The starting design is a 115-residue nanobody modelled against a MoaD/ThiS family protein from Chloroflexota.

Target sequence: MRPKVKFILAGLLSKYAQGRREVEIEGGLTVERALEVLGIPSPMVGIVLVNGVQVTKDYFLQGDEVVKLVPLIGGG

Starting design: EVQLVESGGGLVQAGESLRLSCAASGSLSNILAYGWYRQPPGKQREGVAAIESEGNTSYAESVKGRFAISKANAKNTVYLQMNSLRPEDTAVYYCKVFLAAGSYWGQGTQVTVSS

Every structure and outcome here reflects a computed view of the interface, not a lab measurement. Residues are numbered sequentially along each chain, not by an antibody scheme.

The nanobody sits against the target with both loops and framework. Its Leu32 and Ala33 (CDR1) and Phe98 (CDR3) gather around target Tyr16. In CDR2, Ala50 and Ser58 rest on target Pro43 and Met44, while Glu52 and Glu54 form salt bridges with target Lys15. The framework meets target Thr30, Glu32, Glu36 and Ser42. Each mutant is made from and compared with the parent sequence, meaning the best design so far.

## Mutant 1: Ala50Met, Glu52Arg

Binder Ala50 lies against target Pro43 and Met44, while Glu52 pairs with target Lys15, hydrogen-bonds to Tyr16 and touches Met44. Ala50Met with Glu52Arg greatly reduces predicted target engagement, and no reliable placement emerges. Arginine may repel Lys15 and methionine may crowd a tight spot, but their effects cannot be separated.

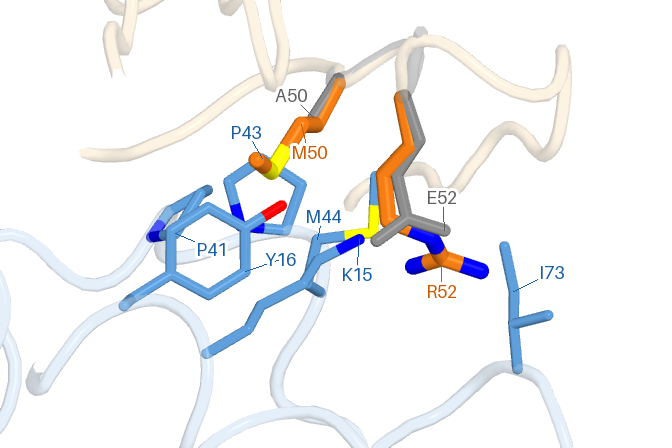
Ala50Met and Glu52Arg overlaid on the parent complex near target Lys15, Tyr16, Pro43 and Met44, with old side chains gray, new ones orange and target residues blue. The close-ups each come from a single predicted structure, whose polar contacts are dashed; the text goes by what most predictions agree on, which may be fewer bonds.

## Mutant 2: Glu52Trp, Phe98Trp

Tryptophan replaces both Glu52, the partner of target Lys15, and Phe98, which lies against target Tyr16, Gly39 and Pro41. With these edits, predicted binding comes out much weaker than for the parent sequence. The binder's position is uncertain, though a lost salt bridge and excess bulk are plausible causes.

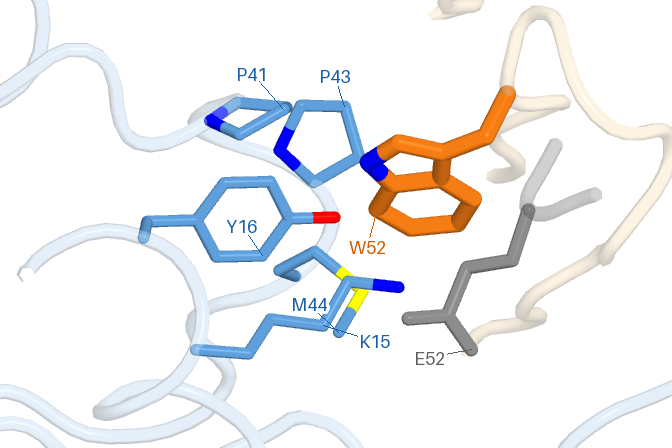
Glu52Trp beside target Lys15, Tyr16 and Met44.

## Mutant 3: Leu32Val, Phe98Tyr

Leu32Val and Phe98Tyr alter two binder residues that touch target Tyr16. This mutant is predicted to underperform the parent sequence. Val32 still reaches that ring, whereas Tyr98 keeps only target Gly39 and Pro41. Thinner packing around Tyr16 may be the cost.

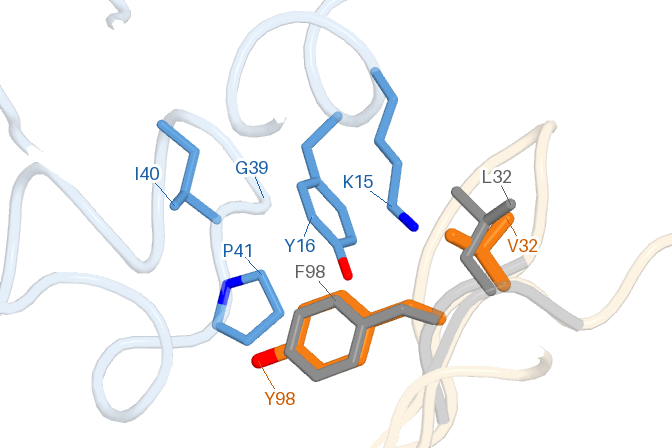
Phe98Tyr and Leu32Val around target Tyr16, Gly39 and Pro41.

## Mutant 4: Ala33Ser, Asn56Phe, Phe98Asp

Binder Ala33 and Phe98 both contact target Tyr16, and Asn56 in CDR2 meets target Ile73. Together, Ala33Ser, Asn56Phe and Phe98Asp appear to impair modelled binding severely, leaving no dependable complex. Burying aspartate's charge on a largely nonpolar patch is a likely problem, although any of the edits could contribute.

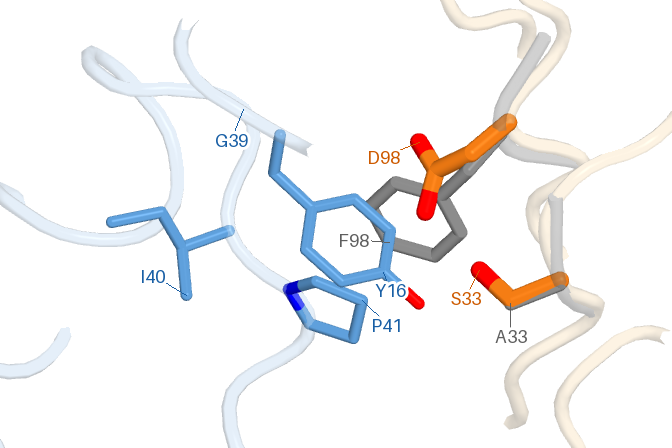
Phe98Asp and Ala33Ser overlaid on the parent complex near target Tyr16, Gly39 and Pro41.

## Mutant 5: Leu32Lys, Tyr59Met, Phe98Tyr

Leu32Lys and Phe98Tyr change two neighbours of target Tyr16, while Tyr59Met replaces a CDR2 ring that grazes target Pro43 and Leu72. Predicted engagement improves, and this mutant becomes the parent sequence.

Lys32 touches target Tyr16 and adds a hydrogen bond to the Lys15 backbone. Met59 brushes target Leu72, and Tyr98 rests on target Gly39 and Pro41. The new hydrogen bond or the slimmer residue at 59 could help, but no edit is isolated.

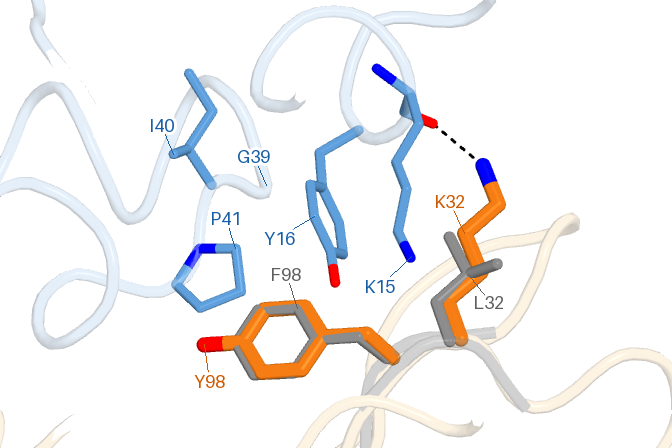
Phe98Tyr and Leu32Lys near target Lys15, Tyr16, Gly39 and Pro41.

## Mutant 6: Tyr98Phe

Tyr98Phe removes the hydroxyl from the ring lying on target Gly39 and Pro41. With this edit, computed binding comes out far weaker, and the binder cannot be placed reliably. The contacts do not explain this, since the starting design accommodates phenylalanine.

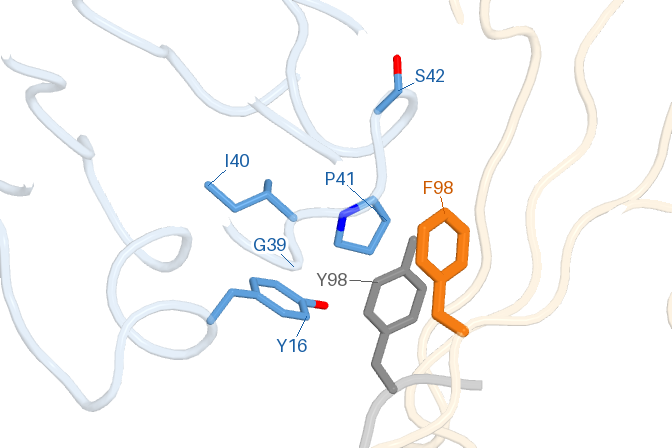
Tyr98Phe beside target Tyr16, Gly39, Pro41 and Ser42.

## Mutant 7: Lys32Gln, Ser58Met

Binder Lys32 bonds to the backbone of target Lys15 and touches Tyr16, while Ser58 sits on target Pro43 and Met44. The mutant carrying Lys32Gln and Ser58Met falls short of the parent sequence in predicted binding. Gln32 keeps the ring contact without the hydrogen bond, and Met58 additionally reaches target Leu72. Either the change at 32 or the bulk at 58 could be responsible.

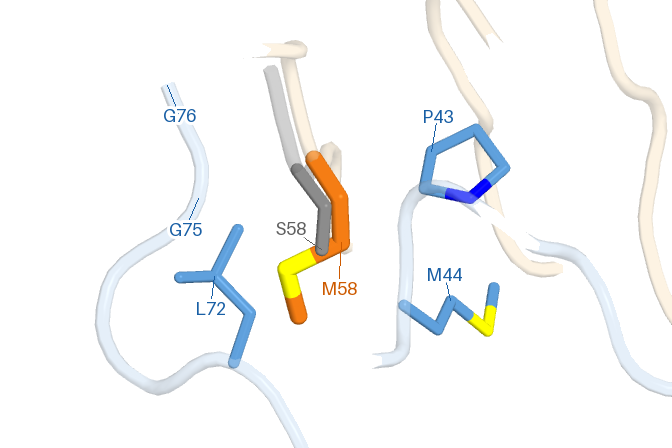
Ser58Met near target Pro43, Met44 and Leu72.

## Mutant 8: Glu52Ala, Ser58Asn, Met59Leu

In CDR2, Glu52 engages target Lys15, Tyr16 and Met44, Ser58 meets target Pro43 and Met44, and Met59 skims target Leu72. Glu52Ala, Ser58Asn and Met59Leu appear to weaken predicted binding sharply.

Ala52 hardly reaches its neighbours. Asn58 hydrogen-bonds to the backbone of target Pro43 and trades Met44 for Leu72, Leu59 has no consistent partner, and binder Gln44 loses target Glu32. Losing the glutamate's salt bridge and hydrogen bond probably outweighs any gain.

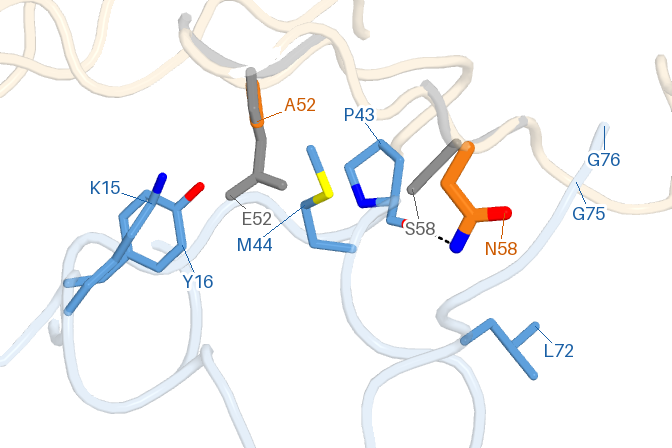
Ser58Asn and Glu52Ala among target Lys15, Tyr16, Pro43, Met44 and Leu72.

## Mutant 9: Lys32Leu

Lys32Leu removes the amine from the side chain that bonds to the backbone of target Lys15 and lies along Tyr16. Predicted engagement is comparable to that of the parent sequence, which keeps Lys32. Leu32 retains the Tyr16 contact, suggesting that packing matters more here than the hydrogen bond.

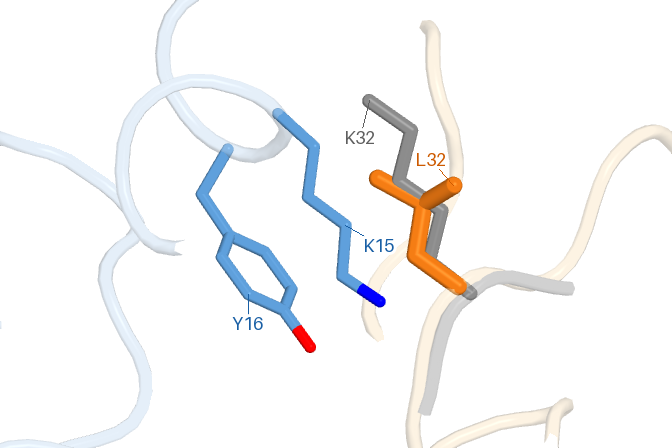
Lys32Leu beside target Lys15 and Tyr16.

## Mutant 10: Ser58Tyr, Tyr98Leu

Ser58Tyr adds a ring over target Pro43 and Met44, and Tyr98Leu removes one from target Gly39 and Pro41. With both, modelled binding comes out much weaker. Tyr58 extends to target Leu72 and Gly74, while Leu98 touches target Tyr16 and Pro41 but misses Gly39. Crowding at 58 or the loss of a flat aromatic face at 98 may outweigh the added contacts.

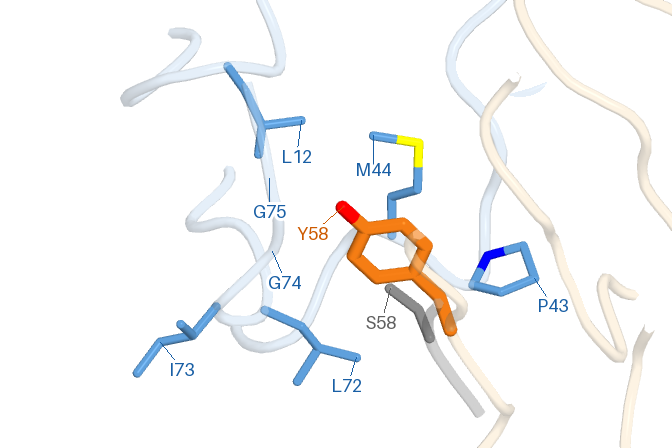
Ser58Tyr near target Pro43, Met44, Leu72 and Gly74.

## Mutant 11: Tyr98Glu

Tyr98Glu substitutes an acid for the ring covering target Gly39 and Pro41. This mutant's predicted binding falls far below that of the parent sequence, with no trustworthy arrangement of the pair. The patch probably offers a carboxylate little to compensate for shedding water.

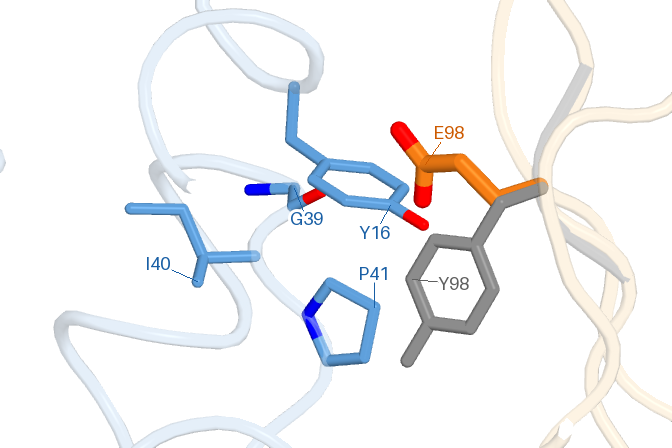
Tyr98Glu overlaid on the parent complex near target Tyr16, Gly39, Ile40 and Pro41.

## Mutant 12: Ser58Gly

Ser58Gly removes the side chain resting on target Pro43 and Met44. The edit appears to improve predicted binding and is carried into the parent sequence. Gly58 only grazes target Pro43, Met44 and Leu72, so added contact does not explain the gain. Glycine may relieve crowding or let the CDR2 backbone settle, consistent with the poorer results of mutants containing larger residues here.

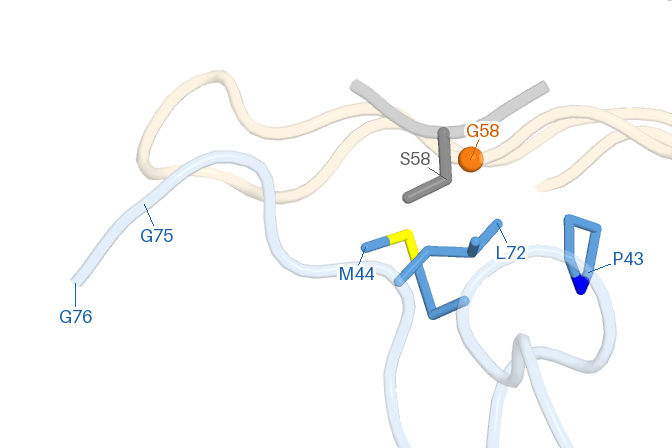
Ser58Gly beside target Pro43, Met44 and Leu72.

## Mutant 13: Thr57Arg, Met59Thr, Tyr98Val

In CDR2, Thr57 lightly touches target Met44, and Met59 skims target Pro43 and Leu72. Binder Tyr98 covers target Gly39 and Pro41. Thr57Arg, Met59Thr and Tyr98Val together greatly reduce computed engagement.

The nanobody docks differently. Arg57 brushes target Gly74 to Gly76, Thr59 forms a backbone-to-backbone hydrogen bond with target Ile73, and Val98 moves to target Pro43. Losing the aromatic anchor may permit this shift, though the CDR2 edits could also drive it.

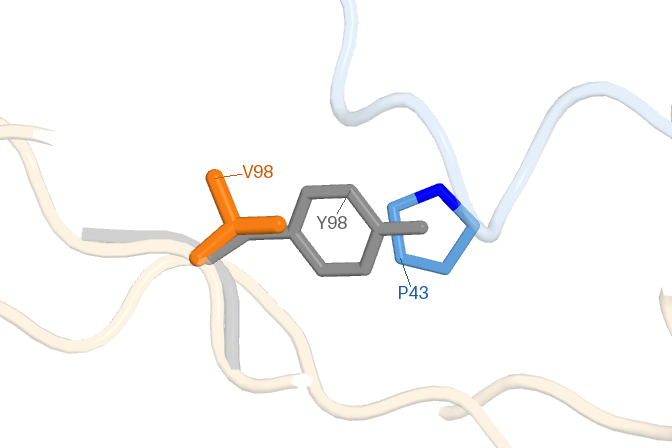
Tyr98Val near target Pro43, with the parent binder overlaid on the mutant's placement.

## Mutant 14: Lys32Glu, Met59Ile

Lys32Glu reverses a charge next to target Lys15 and Tyr16, and Met59Ile branches a side chain that grazes target Pro43 and Leu72. With these edits, predicted binding comes out far weaker, and the complex is poorly defined. Glutamate may sit badly by a backbone carbonyl and an aromatic ring, or isoleucine may disturb CDR2.

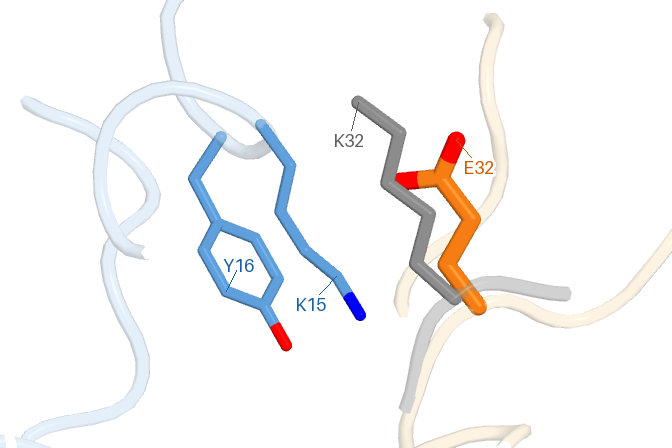
Lys32Glu overlaid on the parent complex beside target Lys15 and Tyr16.

## Mutant 15: Tyr98Phe

Tyr98Phe again trims the ring on target Gly39 and Pro41, now with Gly58 present. The mutant's predicted binding parallels that of the parent sequence, which keeps Tyr98. Phe98 holds the same contacts, while binder Tyr37 loses its packing against target Ser42. The contrast with mutant 6 suggests that Gly58 makes the interface more tolerant of this edit.

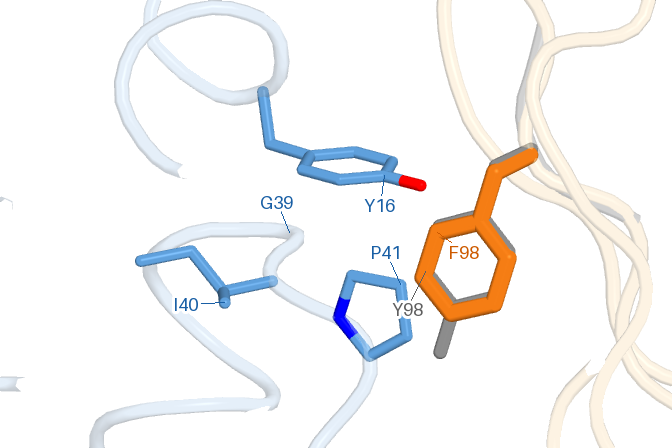
Tyr98Phe near target Tyr16, Gly39, Ile40 and Pro41.

## Mutant 16: Lys32Leu, Tyr98Phe

Binder Lys32 contacts target Lys15 and Tyr16, and Tyr98 contacts target Gly39 and Pro41. Lys32Leu and Tyr98Phe together appear to improve modelled binding, and both are kept.

Leu32 rests on target Tyr16, and Phe98 now spans target Tyr16, Gly39, Ile40 and Pro41. Binder Tyr37 and Gln44 lose their packing against target Ser42 and Glu32, respectively. Neither edit helps alone in the backgrounds tried, so they seem to cooperate, perhaps by closing a nonpolar cluster around Tyr16.

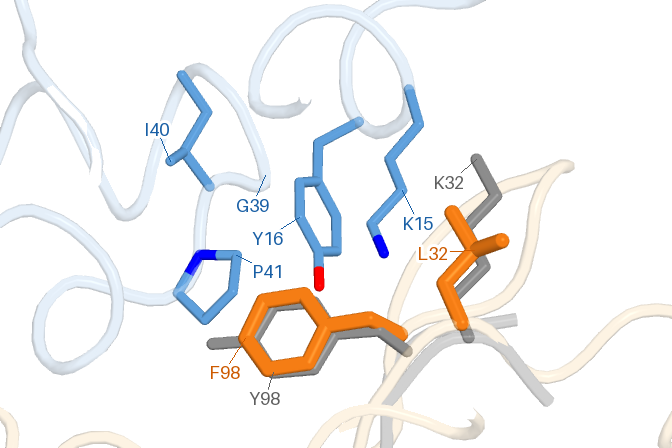
Tyr98Phe and Lys32Leu around target Lys15, Tyr16, Gly39, Ile40 and Pro41.

## What the target wants

The best design overall is mutant 16: EVQLVESGGGLVQAGESLRLSCAASGSLSNILAYGWYRQPPGKQREGVAAIESEGNTGMAESVKGRFAISKANAKNTVYLQMNSLRPEDTAVYYCKVFLAAGSYWGQGTQVTVSS

It is predicted to bind far better than the starting design, with a confidently modelled interface. Because positions 32 and 98 return to their original residues, it differs only by Ser58Gly and Tyr59Met, neither of which makes substantial contact.

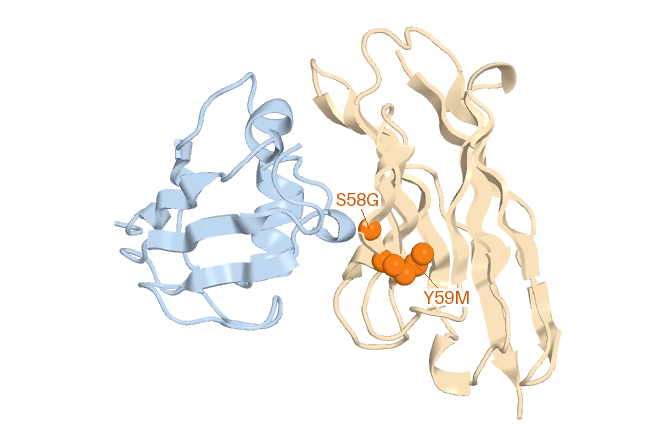
The whole final complex, with the target pale blue, the binder pale orange, and Ser58Gly and Tyr59Met marked by orange spheres.

The predictions favor nonpolar cover for target Tyr16 and the Gly39 to Pro41 stretch, supplied by binder Leu32, Ala33 and Phe98. Tyrosine can serve at 98, and the preferred ring depends on the residues at 32 and 58. In CDR2, they favor a small Ala50 against target Pro43 and Met44, glycine at 58, and Glu52 paired with target Lys15 and Tyr16, although 50 and 52 are changed only in combinations. Met59 accompanies the gains but is never tested alone.

Binder Glu54 adds a salt bridge to target Lys15. In the framework, Tyr37, Gln44 and Gly47 hydrogen-bond to target Ser42, Thr30 and Glu32, respectively, while Arg45 and Trp105 meet target Glu36. Alternatives at these positions are untested.

The predictions argue against an acid at binder position 98 and, on the evidence of combined edits, against aliphatic residues or tryptophan there, an acid at 32, bulk at 58 and the loss of Glu52.